# Nanobody substitutions against a LysR family regulator

Target, a LysR family transcriptional regulator from Pseudomonadota: MDRFLSIEAFVRVAETRSFAEAARQLGVTNSVVTHRVQQLERFIEAPLFHRSTRHVRLSEVGETYYKQCAEAVCMLTDLTAPMRG

Starting nanobody: QVKLQQSGGGLVQPGGSLRLSCAASESDGRYHRTGWYRQAPGNQRELVATITVLGDTNYADSVKGRFTISRDNAKNTVYLQMNNLEPGDTAVYYCNLEEPSSSEGYIDYWGQGTQVTVSS

Folding the sequences together gives this model.
């Protein structure tokens, strides 16, 4: 599992509230996004989204994990961002 | 509870520039999306610009090329740089943070609003 690609996919699904839109933004298929999220769920041994809702919504574990992933992504984004005054 | 303190705004001539700031009481790296909305008298609040955790930005068509949203995570602050201002940009501007919630989907936090007036 490429941990960063799986985290990126998870964060993008949470941000867009849509697997399809996340796939479009990432330039991959819906099945790739679904697979990456499932790999992350298998790694942490918990679902990241509620299964029974018509719309995409974070589970309790998903909420906690998203906040940790978002902080990490923000830190990495700051380190790799172009230096501007 | 997150508190948002807005600053900036004011009266400016057409073609002028302003920079709006929105400081959050907590780290916004935990938030799904941050952004700016505006509301002119008699109108509904409309989206101006958003920035995601991954740094992707989105702009209303009416402001593309003139407005820039940015974020300083160390200061928990989101900015809106507004250039080439037009009378149609006159509105109260609100900053917004969305916090993910497993029970409620997302929770919105709003700043107090700041007036931007572009005189004709």

The site was mostly helical, spanning target E8 to E15 and E60 to D78, with loop residues R17, H50 and R57 to S59 alongside. Numbering is sequential along each chain, not an antibody scheme, and residues belong to the nanobody unless marked as the target's.

All structures were computed rather than measured, and each verdict on binding is a prediction from the modeled interface. Each trial modified the baseline, the best design so far. The starting nanobody had no reliable pose.

## 1. E98F

E98F, in CDR3, was predicted to be harmful. Neither the acid nor the aromatic ring gave a trustworthy pose, so contacts could not explain the result.

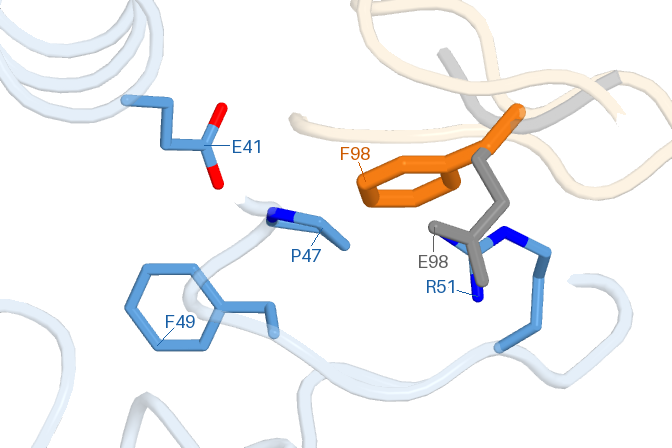
E98F near target E41, P47, F49 and R51, with the old binder laid onto the new pose (old side chain gray, new orange, target blue). Here and below, any dashes link polar atoms that lie close in one sampled model; the discussion ignores those that don't recur across predictions.

## 2. L54F+S102A+Y106A

L54F+S102A+Y106A gave a better predicted binder, which became the baseline. A defined pose emerged, with F54 in CDR2 lying against target E8, V11, R12 and V73. In CDR3, A102 nestled against target S59, E60 and E63, its backbone hydrogen-bonding to target R57 and E63, while A106 grazed target R17. A broad ring and two smaller side chains may have improved the fit, but their contributions were not separated.

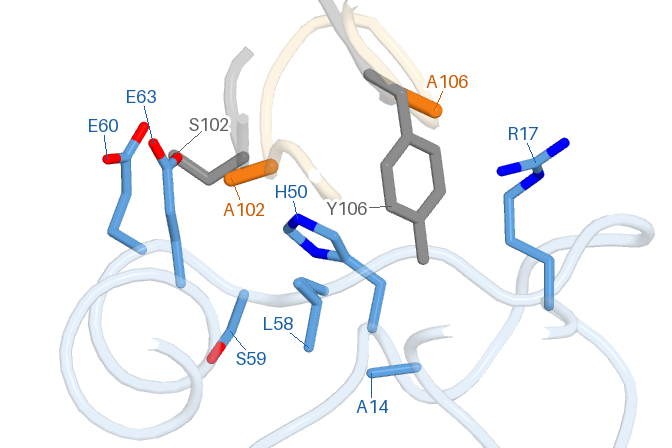
S102A and Y106A with target A14, R17, H50, L58, S59, E60 and E63.

## 3. S101P

S101P was expected to reduce affinity. The CDR3 serine had skimmed target R57, L58 and E63; proline met target R17 and made a backbone hydrogen bond with target L58. Neighboring P100 and S103 gained contacts, but E99 lost its salt bridge to target K67, and A102 its backbone bond to target E63. The rigid proline probably reshaped the loop at a net cost.

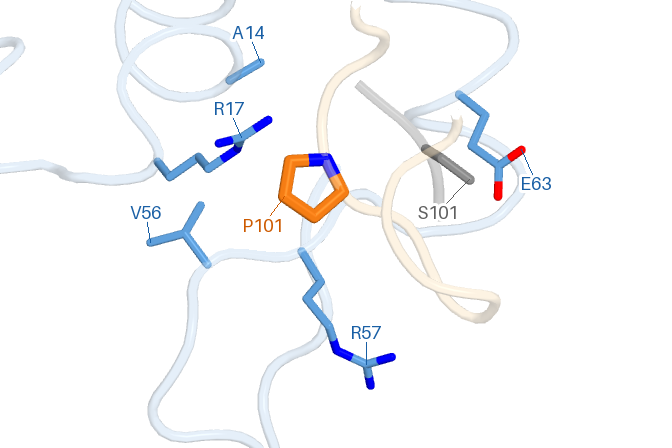
S101P with target A14, R17, V56, R57 and E63.

## 4. H32N+G105D

H32N+G105D was predicted to be harmless, with no clear gain, and was not kept. In CDR1, histidine had brushed target E15 and Y66, and asparagine brushed only the latter. D105 in CDR3 sat closer against target R17 than glycine had, but formed no salt bridge.

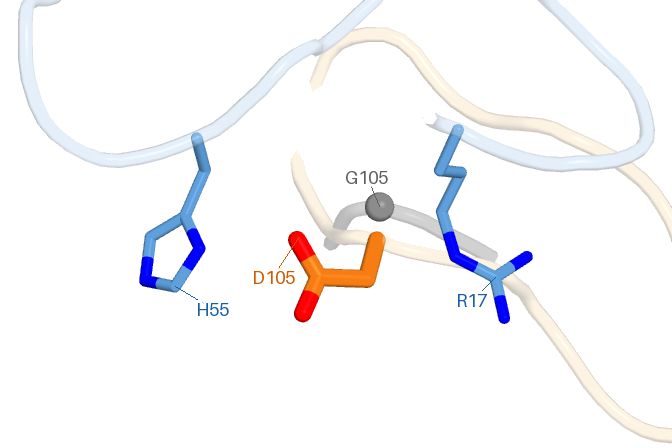
G105D with target R17 and H55.

## 5. R33E+A102G+G105A

R33E+A102G+G105A made a much poorer predicted binder, without a reliable pose. R33 in CDR1 had lightly touched target E15, which could repel a glutamate. Glycine removed the A102 methyl from target S59, E60 and E63, and alanine added one near target R17. Any of these could have contributed.

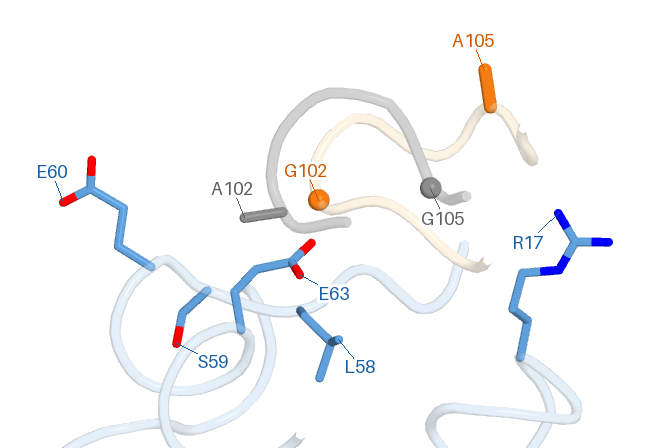
A102G and G105A with target R17, L58, S59, E60 and E63.

## 6. F54D+P100G+S101W

F54D+P100G+S101W was predicted to be very harmful, and the pose became uncertain. Aspartate put a charge where the ring had covered target V11 and V73. Glycine removed the CDR3 proline resting on target A14 and Y66, and tryptophan added bulk beside it. Lost nonpolar packing was a plausible cause.

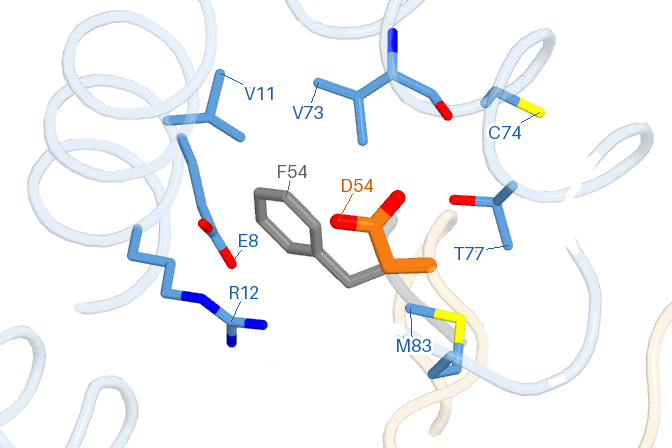
F54D on the earlier design's pose, with target E8, V11, R12, V73, C74, T77 and M83.

## 7. R30F+V53Y

R30F+V53Y was expected to reduce affinity sharply. No dependable pose remained. R30 in CDR1 had only grazed target C74, whereas V53 in CDR2 had fitted against target E15, A70 and V73, with a backbone hydrogen bond to that glutamate. Tyrosine may have been too large there, though it was not tested alone.

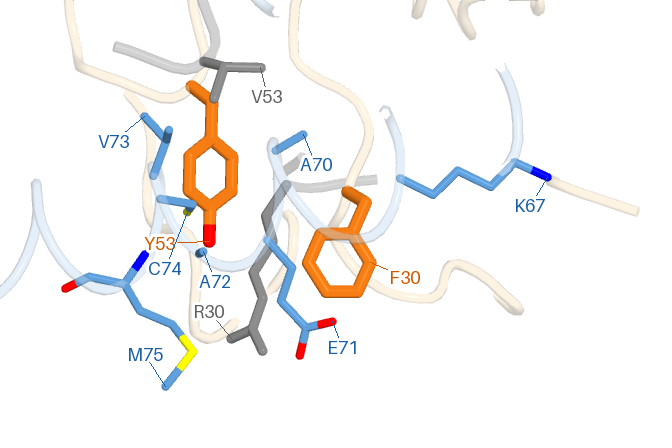
V53Y and R30F on the earlier design's pose, with target K67 and A70 through M75.

## 8. V53G+A102N+G105D

With V53G+A102N+G105D, the nanobody was a far poorer predicted binder and had no settled pose. G105D had been tolerated in trial 4, which cast suspicion on the others. Glycine stripped away the valine's packing, and asparagine may have crowded the spot beside target S59.

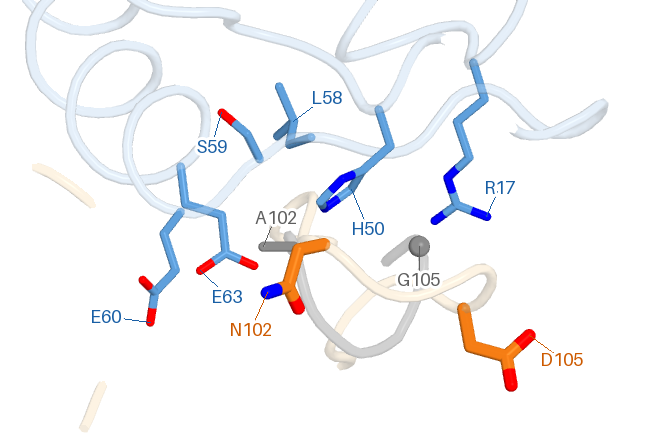
A102N and G105D with target R17, H50, L58, S59, E60 and E63.

## 9. Y31L+F54I+P100N

Y31L+F54I+P100N was predicted to be severely harmful, leaving no credible pose. Y31 in CDR1 had lain across target A70, E71 and C74. Along with F54 and P100, three rings that rested on the target's helices were replaced at once, so their roles could not be separated.

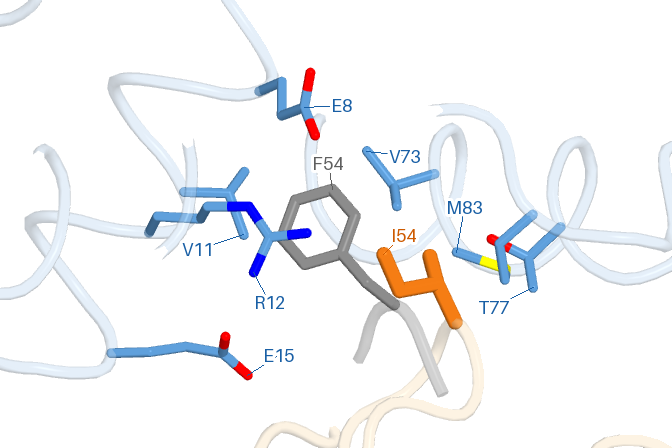
F54I on the earlier design's pose, with target E8, V11, R12, E15, V73, T77 and M83.

## 10. E98D

E98D was expected to enhance affinity and was carried forward. Both acids formed a salt bridge with target R17, so the contacts alone did not explain the gain. Aspartate, one methylene shorter, may have held the pairing with less flexibility to lose.

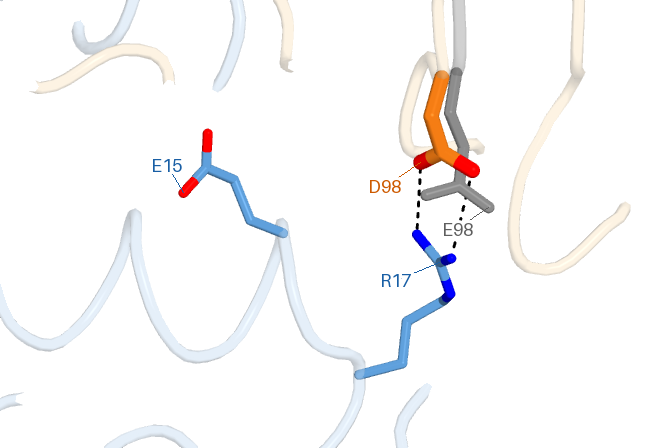
E98D with target E15 and R17.

## 11. R33T+E99Y

R33T+E99Y produced a poorer predicted binder. T33, like the arginine, only brushed target E15. In CDR3, E99 had been making slight contact with target K67; tyrosine leaned on that lysine and hydrogen-bonded to it and to target E63. V53 reached target C74, but A106 lost its packing on target R17. The added bonds evidently did not offset the pair's costs.

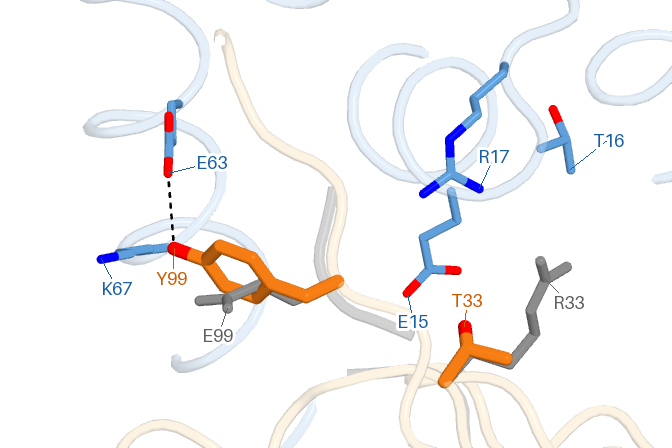
E99Y and R33T with target E15, T16, R17, E63 and K67.

## 12. S101L

S101L was predicted to be harmful. Leucine pressed on target E63, replacing the serine's light contacts with target R57, L58 and E63. A nonpolar group may have shielded that acid from water without offering it a partner.

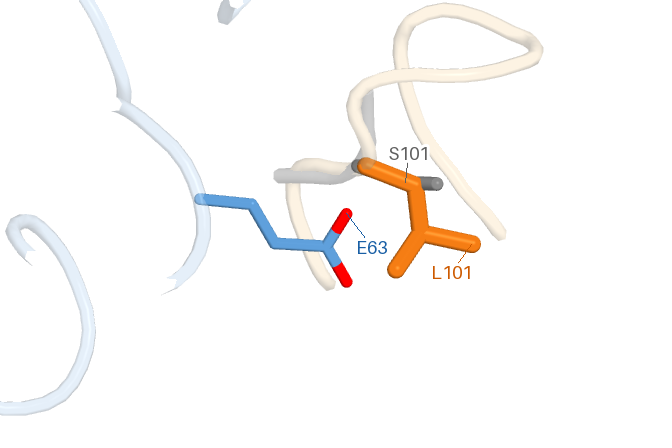
S101L with target E63.

## 13. G29I+R33T

G29I+R33T was expected to reduce affinity. Neither residue at CDR1 position 29 made lasting target contact. T33 hydrogen-bonded to target E15, and R30 gained a salt bridge with target D78, but framework N73 lost its hydrogen bond and packing there. R33T had now featured in two setbacks, suggesting that arginine suited the acidic neighbor better.

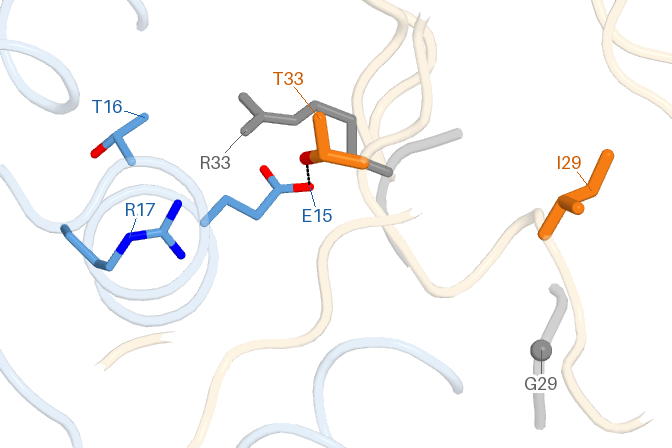
R33T and G29I with target E15, T16 and R17.

## 14. H32S+E99Y

H32S+E99Y was predicted to be helpful and became the baseline. S32 hydrogen-bonded to target Y66, which histidine had merely grazed. Y99 went well beyond the glutamate's faint contact, spreading over target E63, Y66 and K67 and hydrogen-bonding to the acid. D28 in CDR1 gained a salt bridge to target K67, and V53 reached target V11. Given trial 11, the value of E99Y seemed to depend on the accompanying substitution.

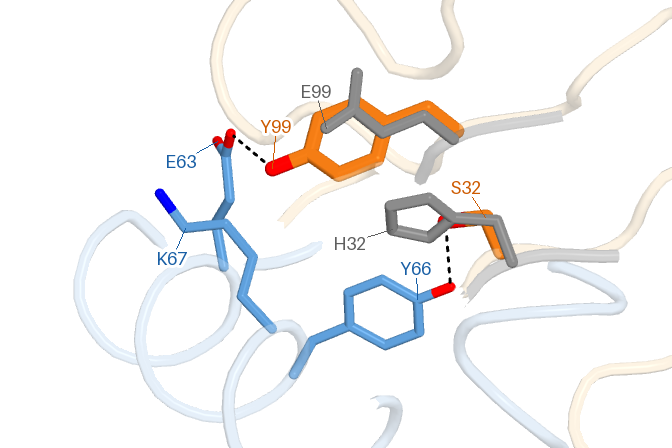
E99Y and H32S with target E63, Y66 and K67.

## 15. P100Q

P100Q alone gave a much poorer predicted binder. Proline had sat against target A14, L58 and Y66; glutamine kept only the last, while touching and hydrogen-bonding to target R17. S32 lost its bond to target Y66, and Y99 its packing on target E63 and Y66. Proline apparently both filled a nonpolar patch and positioned its neighbors.

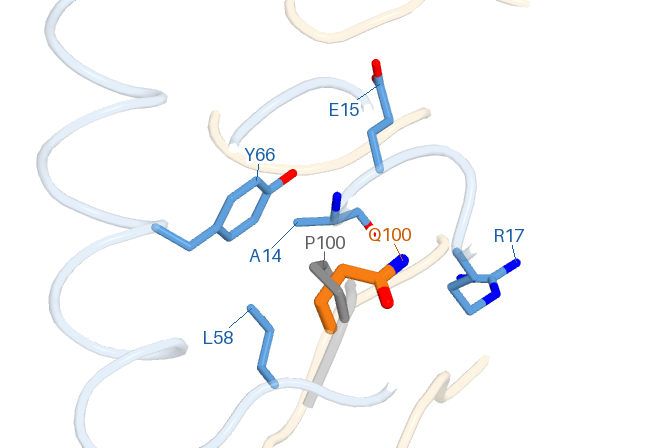
P100Q with target A14, E15, R17, L58 and Y66.

## 16. S32V+P100R

S32V+P100R was expected to reduce affinity greatly, and no reliable pose was found. Valine lacked a hydroxyl for target Y66, and arginine brought a long, charged chain to the proline's nonpolar patch near target R17. After trial 15, losing the proline seemed a likely contributor.

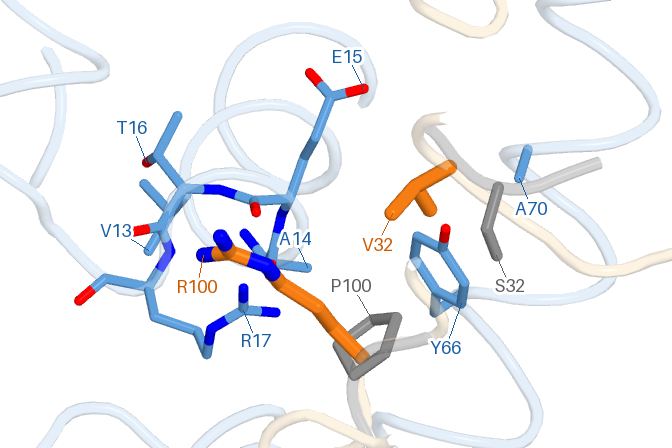
P100R and S32V on the earlier design's pose, with target V13 through R17, Y66 and A70.

## 17. V53I+F54L+A102G

V53I+F54L+A102G was predicted to be highly harmful, leaving the pose unresolved. The substitutions added a carbon against target V11, E15, A70 and V73, removed the adjacent aromatic ring, and took away a methyl beside target L58 and S59. Together, even these conservative changes seemed to spoil a close fit.

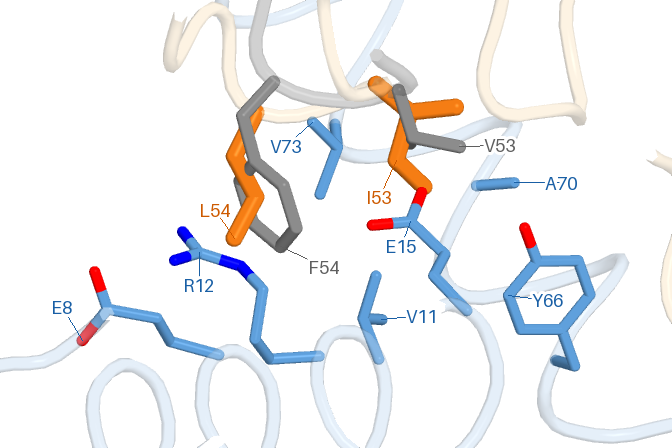
V53I and F54L with target E8, V11, R12, E15, Y66, A70 and V73.

## What the predictions favor

The best design came from trial 14 and carried H32S+L54F+E98D+E99Y+S102A+Y106A. It had a confidently modeled interface and was a far better predicted binder than the start.

Final sequence: QVKLQQSGGGLVQPGGSLRLSCAASESDGRYSRTGWYRQAPGNQRELVATITVFGDTNYADSVKGRFTISRDNAKNTVYLQMNNLEPGDTAVYYCNLDYPSASEGAIDYWGQGTQVTVSS

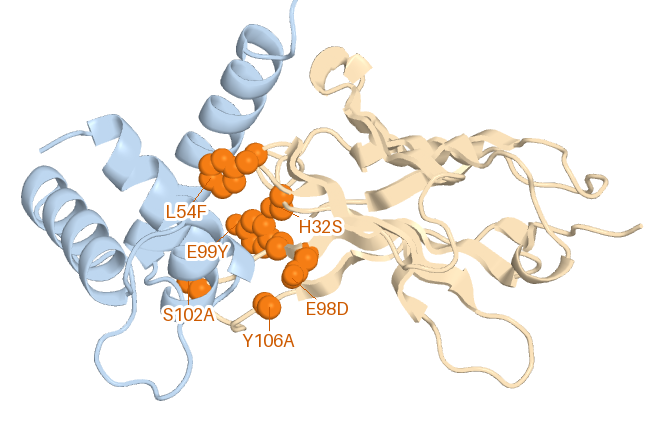
The final complex, with the target pale blue, the binder pale orange and side chains that differ from the start as orange spheres.

The predictions favor closely fitted packing on the target's helices: V53 and aromatic F54 around target V11 and V73, Y31 along target A70 to M75, and P100 against target A14, L58 and Y66. Around target Y66 and E63 they favor small, polar S32 together with aromatic Y99. Alanine suits position 102, whose backbone bonds to target R57 and E63, and position 106, beside target R17.

Acids meet the target's basic residues: D98 with target R17, D28 with target K67 and D56 with target R12. R33 and T52 lie against target E15, and framework N73 bonds to target C74 and D78.

The predictions argue against replacing P100, putting proline or leucine at 101, or changing 33, 53, 54 and 102, although those four were altered only in combinations. An added hydrogen bond was no assurance of better predicted binding when neighboring contacts were lost.